# Antibody Fv design against a Saccharopolyspora DUF600 family protein

Target sequence: MTAPLQLSPEQQNELLSDLTLRLVEALPEQGWTKLVLEYRHVGKHIQTSVGLITENNEIQHWDPPAYIWRYFQTLRHGMYTEGQGTWFSIQFTVDQPDTYRVQYNYEVEPKWGTPSAEEFQVDLERYPRTDEHMPAWFREKIS

Starting Fv, numbered sequentially along each chain: VH: EVQLVESGGGLVKPGGSLKLSCAASGFTLSPFQMSWVRQSPEKRLEWVATINPFFGDAYYPDSVKGRFTISRDNAKNTLYLQMSSLRSDDTAIYYCTRREGRVFAPAYWGQGTILTVSS VL: DIVVTQSPKFMSTSAGDRVSITCKARQDRYALYNWYQQKPGQSPKLLIYRASNRYTGVPDRFTGSGSGTDFTLTISSVQSEDVADYFCQQYSVPPMTFGAGTKLELK

The two are predicted to dock like this:
Amino acid sequence: MTAPLQLSPEQQNELLSDLTLRLVEALPEQGWTKLVLEYRHVGKHIQTSVGLITENNEIQHWDPPAYIWRYFQTLRHGMYTEGQGTWFSIQFTVDQPDTYRVQYNYEVEPKWGTPSAEEFQVDLERYPRTDEHMPAWFREKIS
Amino acid sequence: EVQLVESGGGLVKPGGSLKLSCAASGFTLSPFQMSWVRQSPEKRLEWVATINPFFGDAYYPDSVKGRFTISRDNAKNTLYLQMSSLRSDDTAIYYCTRREGRVFAPAYWGQGTILTVSS
Amino acid sequence: DIVVTQSPKFMSTSAGDRVSITCKARQDRYALYNWYQQKPGQSPKLLIYRASNRYTGVPDRFTGSGSGTDFTLTISSVQSEDVADYFCQQYSVPPMTFGAGTKLELK
Repeated sequence: MTAPLQLSPEQQNELLSDLTLRLVEALPEQGWTKLVLEYRHVGKHIQTSVGLITENNEIQHWDPPAYIWRYFQTLRHGMYTEGQGTWFSIQFTVDQPDTYRVQYNYEVEPKWGTPSAEEFQVDLERYPRTDEHMPAWFREKIS
Repeated sequence: EVQLVESGGGLVKPGGSLKLSCAASGFTLSPFQMSWVRQSPEKRLEWVATINPFFGDAYYPDSVKGRFTISRDNAKNTLYLQMSSLRSDDTAIYYCTRREGRVFAPAYWGQGTILTVSS
Repeated sequence: DIVVTQSPKFMSTSAGDRVSITCKARQDRYALYNWYQQKPGQSPKLLIYRASNRYTGVPDRFTGSGSGTDFTLTISSVQSEDVADYFCQQYSVPPMTFGAGTKLELK
């Protein structure tokens, strides 16, 4: 195994900018104000949700191209910091026409179907955490 | 201090091949989307290749798809354009460009290298 | 491919004049439009990105405007150093496409 590949802030920005362009390319030309993606990940458990907000503030179903989810896998891996783990979920928002915003969750248990204890153990093996960086809810999943 | 320096242009007969290089300095190439843009003798600008920095995916317009290949060598901080089956309408100045992500535009351009395809 | 129509092709004006260059996309879409300046013997330089944002170091006399399919670059008081070719570029749908260019000269 080569040394861990950590993404610099510059690389993170380039990845998210590329993701934004791919999403804008796939989105309808008009009729929306905001796209919200949620990506939740622990071990091998991945859960996604998508909301396309219309001009009337209604949520419309929309499926992004399947390849865009690899951006979040790459980002999550690249944001691992030794002894600190990585985030558990991200909310990615695109405002019309092409402005993105992100919110990372390192601390709160995501709203997901209950992943098995094995998934949390796999995640801890991949992305080790010291006690200081282990949320209480996470510790309960592996105990 | 960002610099892009293209090289490898020249005179080639139709059907020939040529490989262009773009040496990058003042920045590390690996995190950036890089592209080649050409300018015809009539001064028309045409985007001809892009490489994704994270997945290695390459993107081409129909005019060059199957004939041109963009690649890079991160260790040498160098971008390449391999061209084959060259035609007279490939005659152009070829620019290496770097996107600035927040800007969504090629903000940095090299000085170009000239390709002439003529019998 | 999105066809981008740029006009005028050629413009001869006097120093201090206000000039406008237009760019129209064939397709009605939320577009990312950029403007470039190319002086004789030089590579293109980015002037305006995302329709109206001035790139670093670009003088205030350069203004981008427009939305949808119609976009305009305005030079409020032309200077001698503004003699150049100008290109618009749509960026929202690959492959990226450029206008055919506008040559600006001074009388």

All structures and binding changes described here are computational predictions, not experimental observations.

## Heavy- and light-chain CDR loops

The first mutant is heavy p.Asp57Tyr/p.Phe104Ala, in CDR-H2 and CDR-H3. The starting Fv has no reliable placement on the target, so its residues have no assignable contacts. The predicted effect of these mutations is weaker binding. The mutant cannot be placed reliably either, leaving the cause unknown.

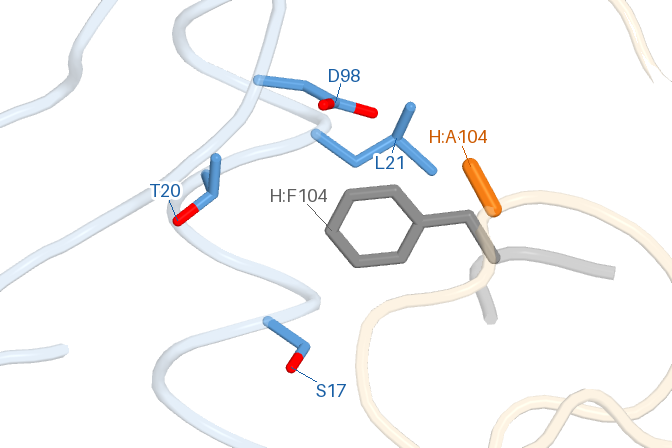
Heavy p.Phe104Ala, with the old side chain in gray, the new one in orange, and target Ser17, Thr20, Leu21 and Asp98 in blue. Only one of the repeated predictions is pictured each time, with dashes for its possible hydrogen bonds; a bond that most other predictions lack is treated as absent in the text.

Light p.Arg29Ala/p.Tyr30Asp removes a positive charge from CDR-L1 and replaces a ring with an acid. With this pair, the modelled hold on the target loosens. No dependable contacts explain why, and the starting Fv remains the current lead.

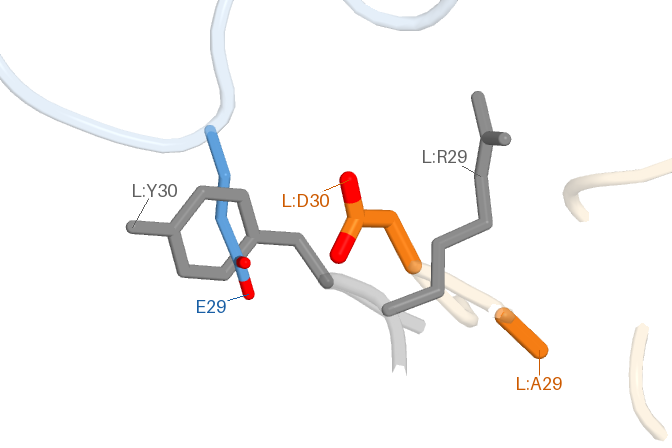
Light p.Arg29Ala/p.Tyr30Asp near target Glu29, with the old binder laid onto the new pose.

Heavy p.Asp57Glu/light p.Arg29Tyr lengthens an acid in CDR-H2 and trades charge for a ring in CDR-L1. This mutant is predicted to bind less tightly than the current lead. Its pose is too uncertain to suggest a reason.

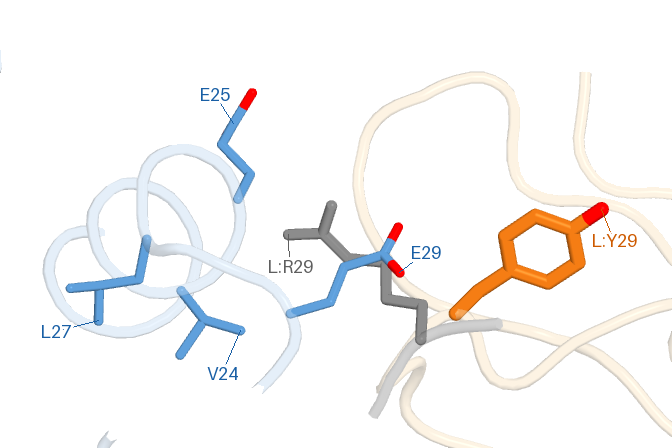
Light p.Arg29Tyr with target Val24, Glu25, Leu27 and Glu29.

Light p.Asp28Gly/p.Arg50Gln removes one charge each from CDR-L1 and CDR-L2. According to the prediction, it binds worse than the current lead. Again, there is no trustworthy interface to interpret.

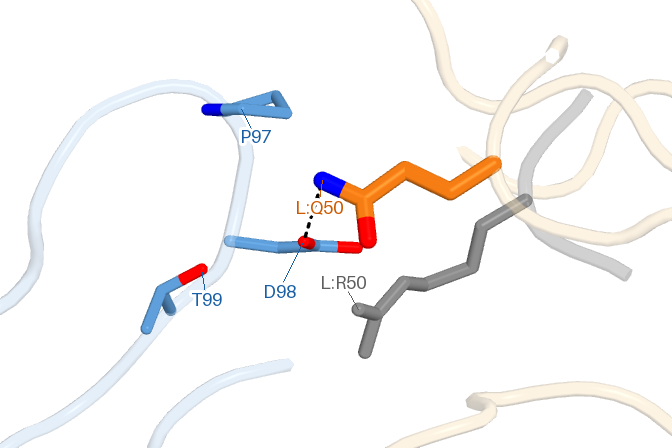
Light p.Arg50Gln with target Pro97, Asp98 and Thr99.

## The heavy-chain side

Heavy p.Phe104Tyr adds a hydroxyl to a CDR-H3 ring whose contacts are so far undefined. It appears beneficial to predicted binding, and the mutant becomes the current lead. The Fv now has a credible pose, with heavy Tyr104 resting against target Ser17, Leu21 and Asp98 and hydrogen-bonding to the Asp98 backbone. The hydroxyl probably anchors the ring, which can still cover the nonpolar leucine.

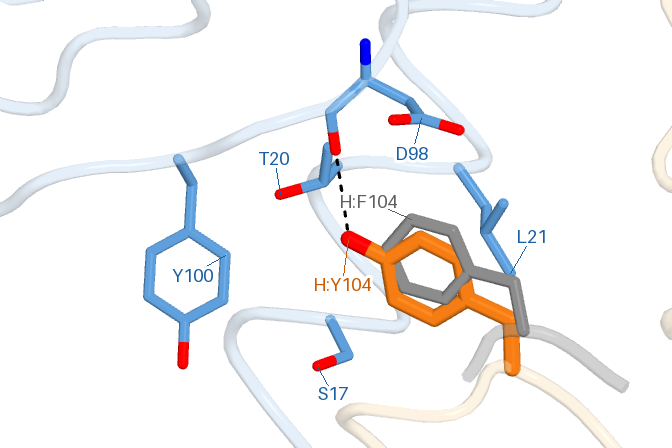
Heavy p.Phe104Tyr with target Ser17, Thr20, Leu21, Asp98 and Tyr100.

Heavy p.Phe54Ile replaces a CDR-H2 ring lying against target Glu14 and Leu15. The mutant is expected to show weaker binding than the current lead. Isoleucine keeps only the Leu15 contact, which suggests that the smaller, branched side chain covers this helix less well.

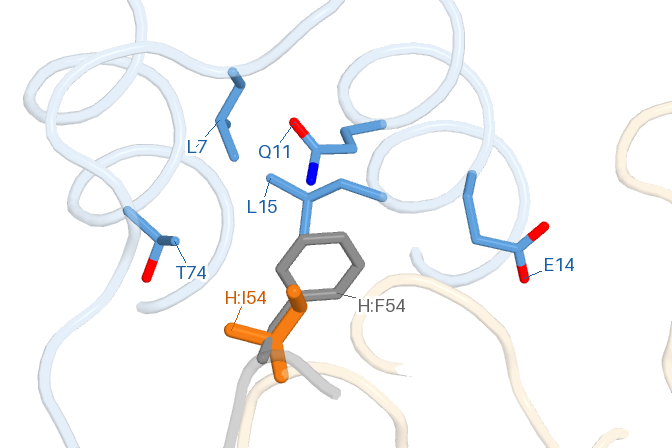
Heavy p.Phe54Ile with target Leu7, Gln11, Glu14 and Leu15.

Heavy p.Arg102Tyr changes a CDR-H3 arginine that only grazes target Asn13 and Ser17. The computed effect is that binding gets much weaker. The Fv can no longer be placed with confidence. Such faint original contacts do not explain the loss, though the arginine's charge may matter near this acidic surface.

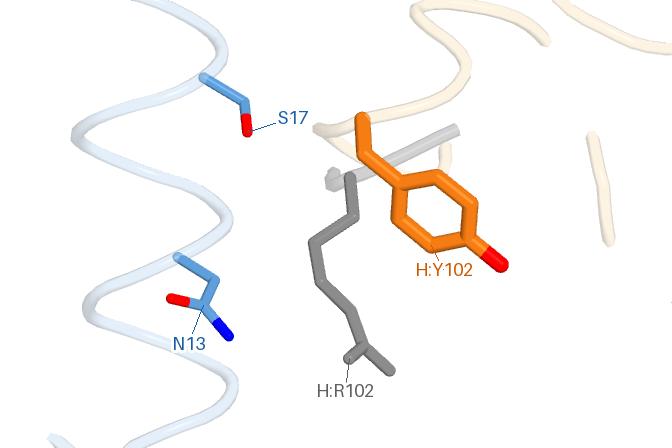
Heavy p.Arg102Tyr near target Asn13 and Ser17, with the mutant laid onto the earlier design's pose.

Heavy p.Pro31Ala/p.Asn52His alters a CDR-H1 proline touching target Gln11 and a CDR-H2 asparagine hydrogen-bonded to target Asp18. With these mutations, the computed hold tightens greatly, and both join heavy Tyr104 in the current lead. Alanine keeps the Gln11 contact, while histidine keeps the hydrogen bond and also presses against target Asp18 and Arg22.

Nearby, the heavy Gln33 backbone gains a hydrogen bond to target Glu14, heavy Pro53 meets target Asp18, and heavy Phe54 trades target Glu14 for Leu7. The larger histidine may fill space while removing proline lets CDR-H1 settle, but their contributions cannot be separated.

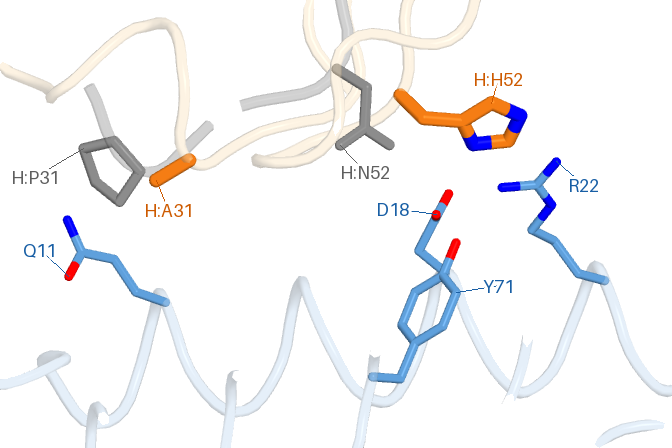
Heavy p.Pro31Ala/p.Asn52His with target Gln11, Asp18, Arg22 and Tyr71.

## The light-chain edge and the helix-facing loops

Light p.Asp28Leu/p.Arg50Phe replaces an aspartate with no lasting target contact and an arginine that forms a salt bridge with target Asp98 and a hydrogen bond to Thr99. This mutant is predicted to bind far less tightly than the current lead. Leucine merely brushes target Glu29, and phenylalanine scarcely reaches Asp98.

Heavy Tyr59 gains contact with target Arg22, but light Leu32 leaves target Pro97. Hydrogen bonds also disappear between light Tyr91 and target Asp98, and between the heavy Arg102 backbone and target Ser17. Depriving Asp98 of its charged partner is a plausible cause, although the mutations are tested together.

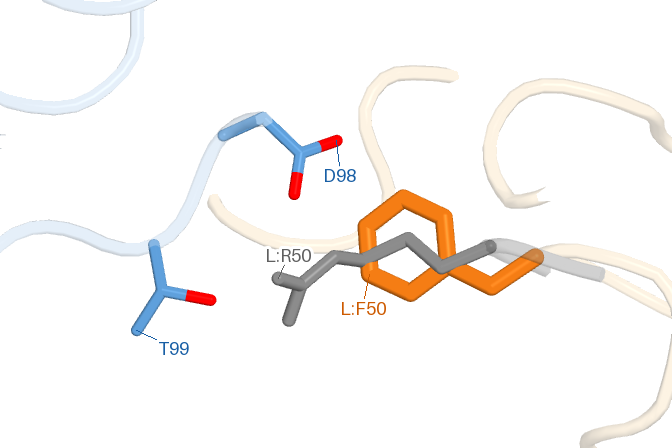
Light p.Arg50Phe with target Asp98 and Thr99.

Heavy p.Phe55Trp/light p.Arg29Asp enlarges a CDR-H2 ring nestled among target Leu15, Arg70, Tyr71 and Thr74, and reverses a CDR-L1 charge lying against target Glu29. The prediction is worse binding than the current lead. Tryptophan keeps the same partners, whereas aspartate puts negative charge beside Glu29, so repulsion is the likelier explanation.

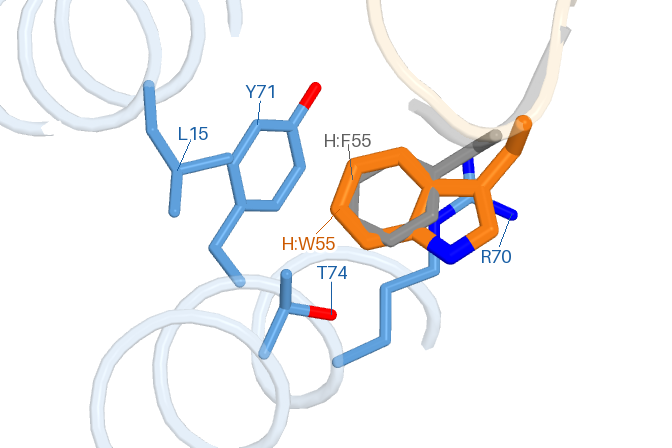
Heavy p.Phe55Trp with target Leu15, Arg70, Tyr71 and Thr74.

Heavy p.Phe55Gln/light p.Asp28Tyr swaps that same ring for an amide and replaces the unengaged CDR-L1 aspartate. The pair appears inconsequential for predicted binding and is not kept. Glutamine touches target Arg70 and hydrogen-bonds to Thr74, while tyrosine reaches target Gln30.

Heavy Phe54 picks up target Thr74, and heavy Arg99 meets target Ser17 and bonds to the Glu14 backbone, but heavy Gln33 loses its bond to target Glu14. The new contacts may simply offset the lost ones.

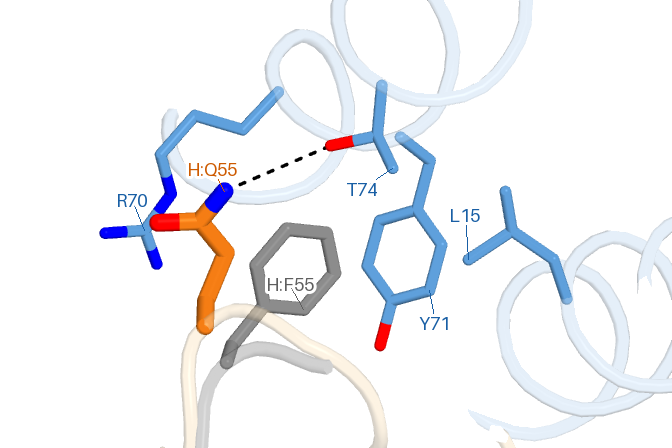
Heavy p.Phe55Gln with target Leu15, Arg70, Tyr71 and Thr74.

In heavy p.Pro53Ser/p.Arg102Val, the original proline sits against target Glu14 and Asp18. The arginine now lies against target Tyr100, hydrogen-bonds to it, and bonds through its backbone to target Ser17. The mutant is expected to bind much more weakly than the current lead.

Serine only skims the proline's partners and valine hardly reaches Ser17. New hydrogen bonds from heavy His52 to target Arg22 and from heavy Arg99 to the target Glu14 backbone apparently cannot make up for the lost packing and reach.

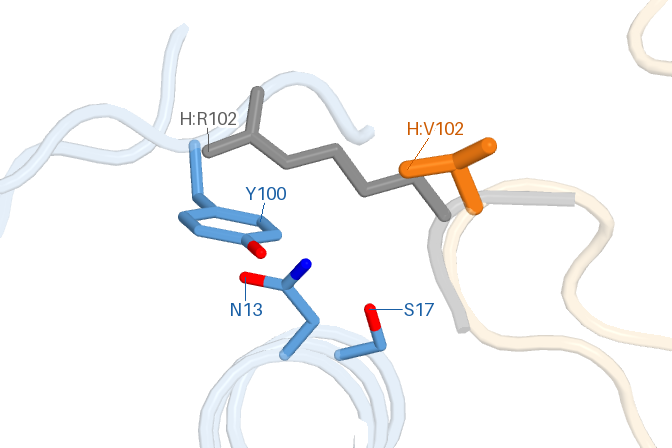
Heavy p.Arg102Val with target Asn13, Ser17 and Tyr100.

## CDR-L1 and the CDR3 loops

Light p.Tyr30His/p.Pro94Asp changes a CDR-L1 ring resting on target Gln96 and Pro97 and a CDR-L3 proline against target Glu25. The predicted effect is far weaker binding. The Fv adopts a different pose, with histidine just grazing target Ala26 and aspartate target Ala66. An acid beside Glu25 could disfavor the earlier pose, as could the smaller, more polar ring.

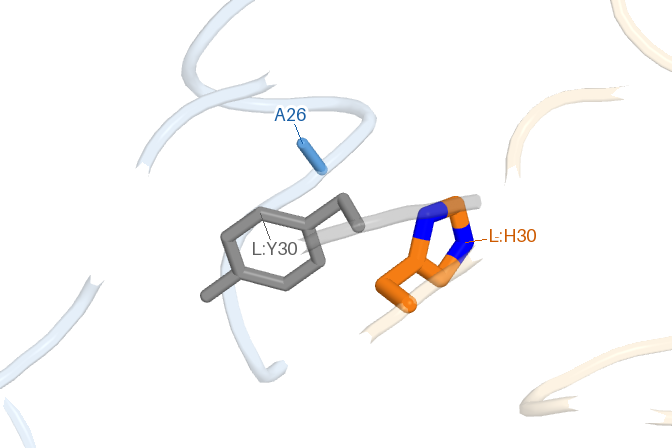
Light p.Tyr30His near target Ala26, with the old binder laid onto the new pose.

Heavy p.Tyr104Gln/light p.Tyr30Phe takes the hydroxyl off that CDR-L1 ring. It also replaces the CDR-H3 tyrosine that covers target Ser17, Thr20, Leu21 and Asp98 and bonds to the Asp98 backbone. With both mutations, the modelled hold loosens.

Glutamine makes only marginal contacts, and phenylalanine shifts to target Val24. Heavy Gln33 and Arg102 lose their backbone hydrogen bonds to the target, and light Tyr91 loses its bond to target Asp98. Given the earlier benefit of heavy Tyr104 alone, its removal is the probable cause.

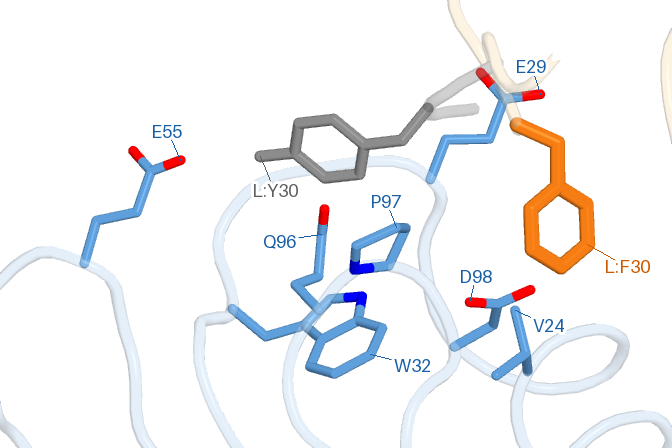
Light p.Tyr30Phe with target Val24, Gln96, Pro97 and Asp98.

Light p.Tyr30Phe/p.Val93Ala again alters the ring on target Gln96 and Pro97, this time also trimming a CDR-L3 valine with no persistent target contact. This mutant is predicted to bind more tightly than the current lead, and it takes over that role. Phenylalanine keeps both partners and alanine gains none, so the contacts neither explain the gain nor show which mutation provides it.

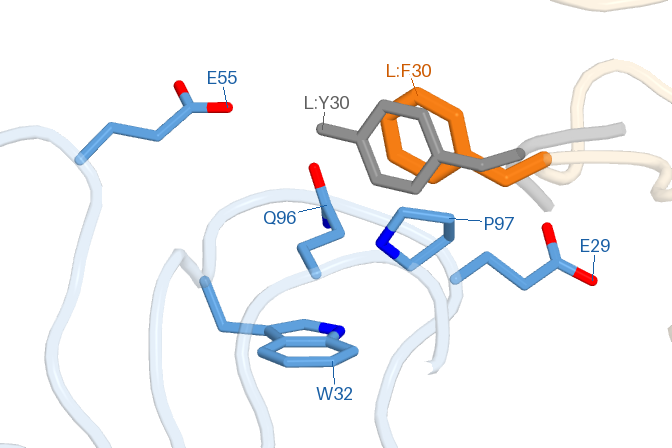
Light p.Tyr30Phe with target Glu29, Trp32, Glu55, Gln96 and Pro97.

## CDR-H1 and CDR-H2 near the target's N-terminus

Heavy p.Phe32Tyr/p.Phe54Ile changes one ring against target Glu10, Gln11 and Glu14 and another against target Leu7 and Leu15. According to the prediction, the mutant binds far worse than the current lead. Tyrosine hydrogen-bonds to Glu10 but loses the ring's other partners, while isoleucine touches Leu7, Gln11 and Leu15.

Heavy Ala31 leaves target Gln11, heavy Gln33 loses its bond to target Glu14, and heavy His52 no longer presses on target Asp18. The hydroxyl may pull CDR-H1 out of position, though heavy p.Phe54Ile, unfavorable alone in an earlier lead, probably contributes.

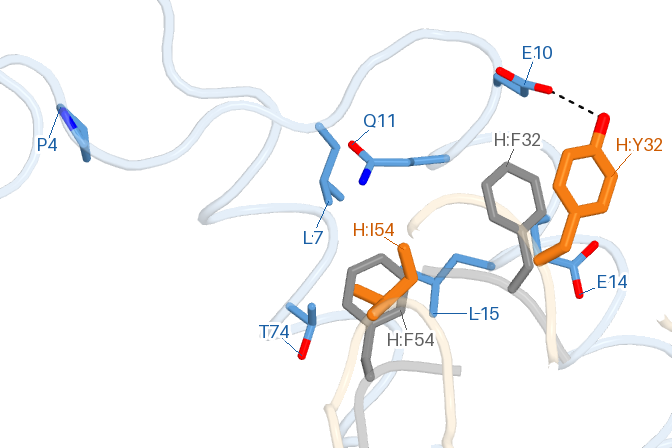
Heavy p.Phe32Tyr/p.Phe54Ile with target Leu7, Glu10, Gln11, Glu14 and Leu15.

## The whole interface

The best design carries heavy p.Pro31Ala/p.Asn52His/p.Phe104Tyr and light p.Tyr30Phe/p.Val93Ala. It has a confidently modelled interface and is predicted to bind far better than the starting Fv.

Final sequence: VH: EVQLVESGGGLVKPGGSLKLSCAASGFTLSAFQMSWVRQSPEKRLEWVATIHPFFGDAYYPDSVKGRFTISRDNAKNTLYLQMSSLRSDDTAIYYCTRREGRVYAPAYWGQGTILTVSS VL: DIVVTQSPKFMSTSAGDRVSITCKARQDRFALYNWYQQKPGQSPKLLIYRASNRYTGVPDRFTGSGSGTDFTLTISSVQSEDVADYFCQQYSAPPMTFGAGTKLELK

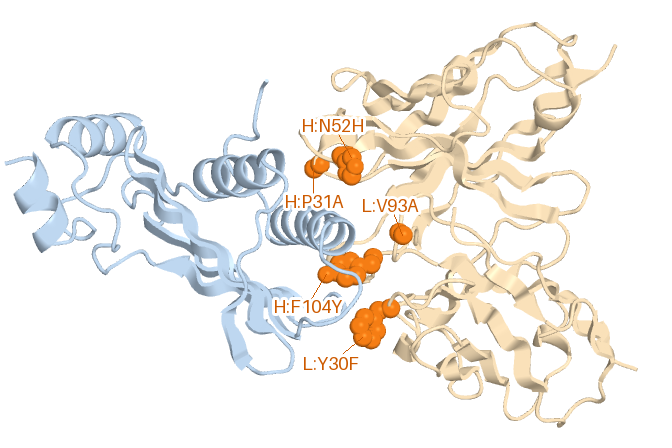
The final complex, with the target in pale blue, the binder in pale orange, and side chains that differ from the start as orange spheres.

The predictions favor arginines facing the target's acids: heavy Arg98 at Glu10, heavy Arg99 at Glu14 and Asp18, light Arg29 at Glu29, and light Arg50 at Asp98. Heavy Asp57 supplies the opposite charge for target Arg22 and Arg70, and the long heavy Arg102 reaches target Tyr100.

They also favor rings along the target's helices and neighboring loops. The clearest case is heavy Tyr104, which combines packing with a bond to the target backbone. Phenylalanine suits heavy 32 and 54, while heavy 55 tolerates glutamine in one pairing. Heavy His52 with Ala31, and light Phe30 with Ala93, are supported only as pairs.

The predictions argue against replacing heavy Arg102 or shrinking heavy Phe54. On the less direct evidence of paired mutations, they also disfavor acids near target Glu25 or Glu29, and the loss of light Arg50, heavy Tyr104, or the prolines at heavy 53 and light 94.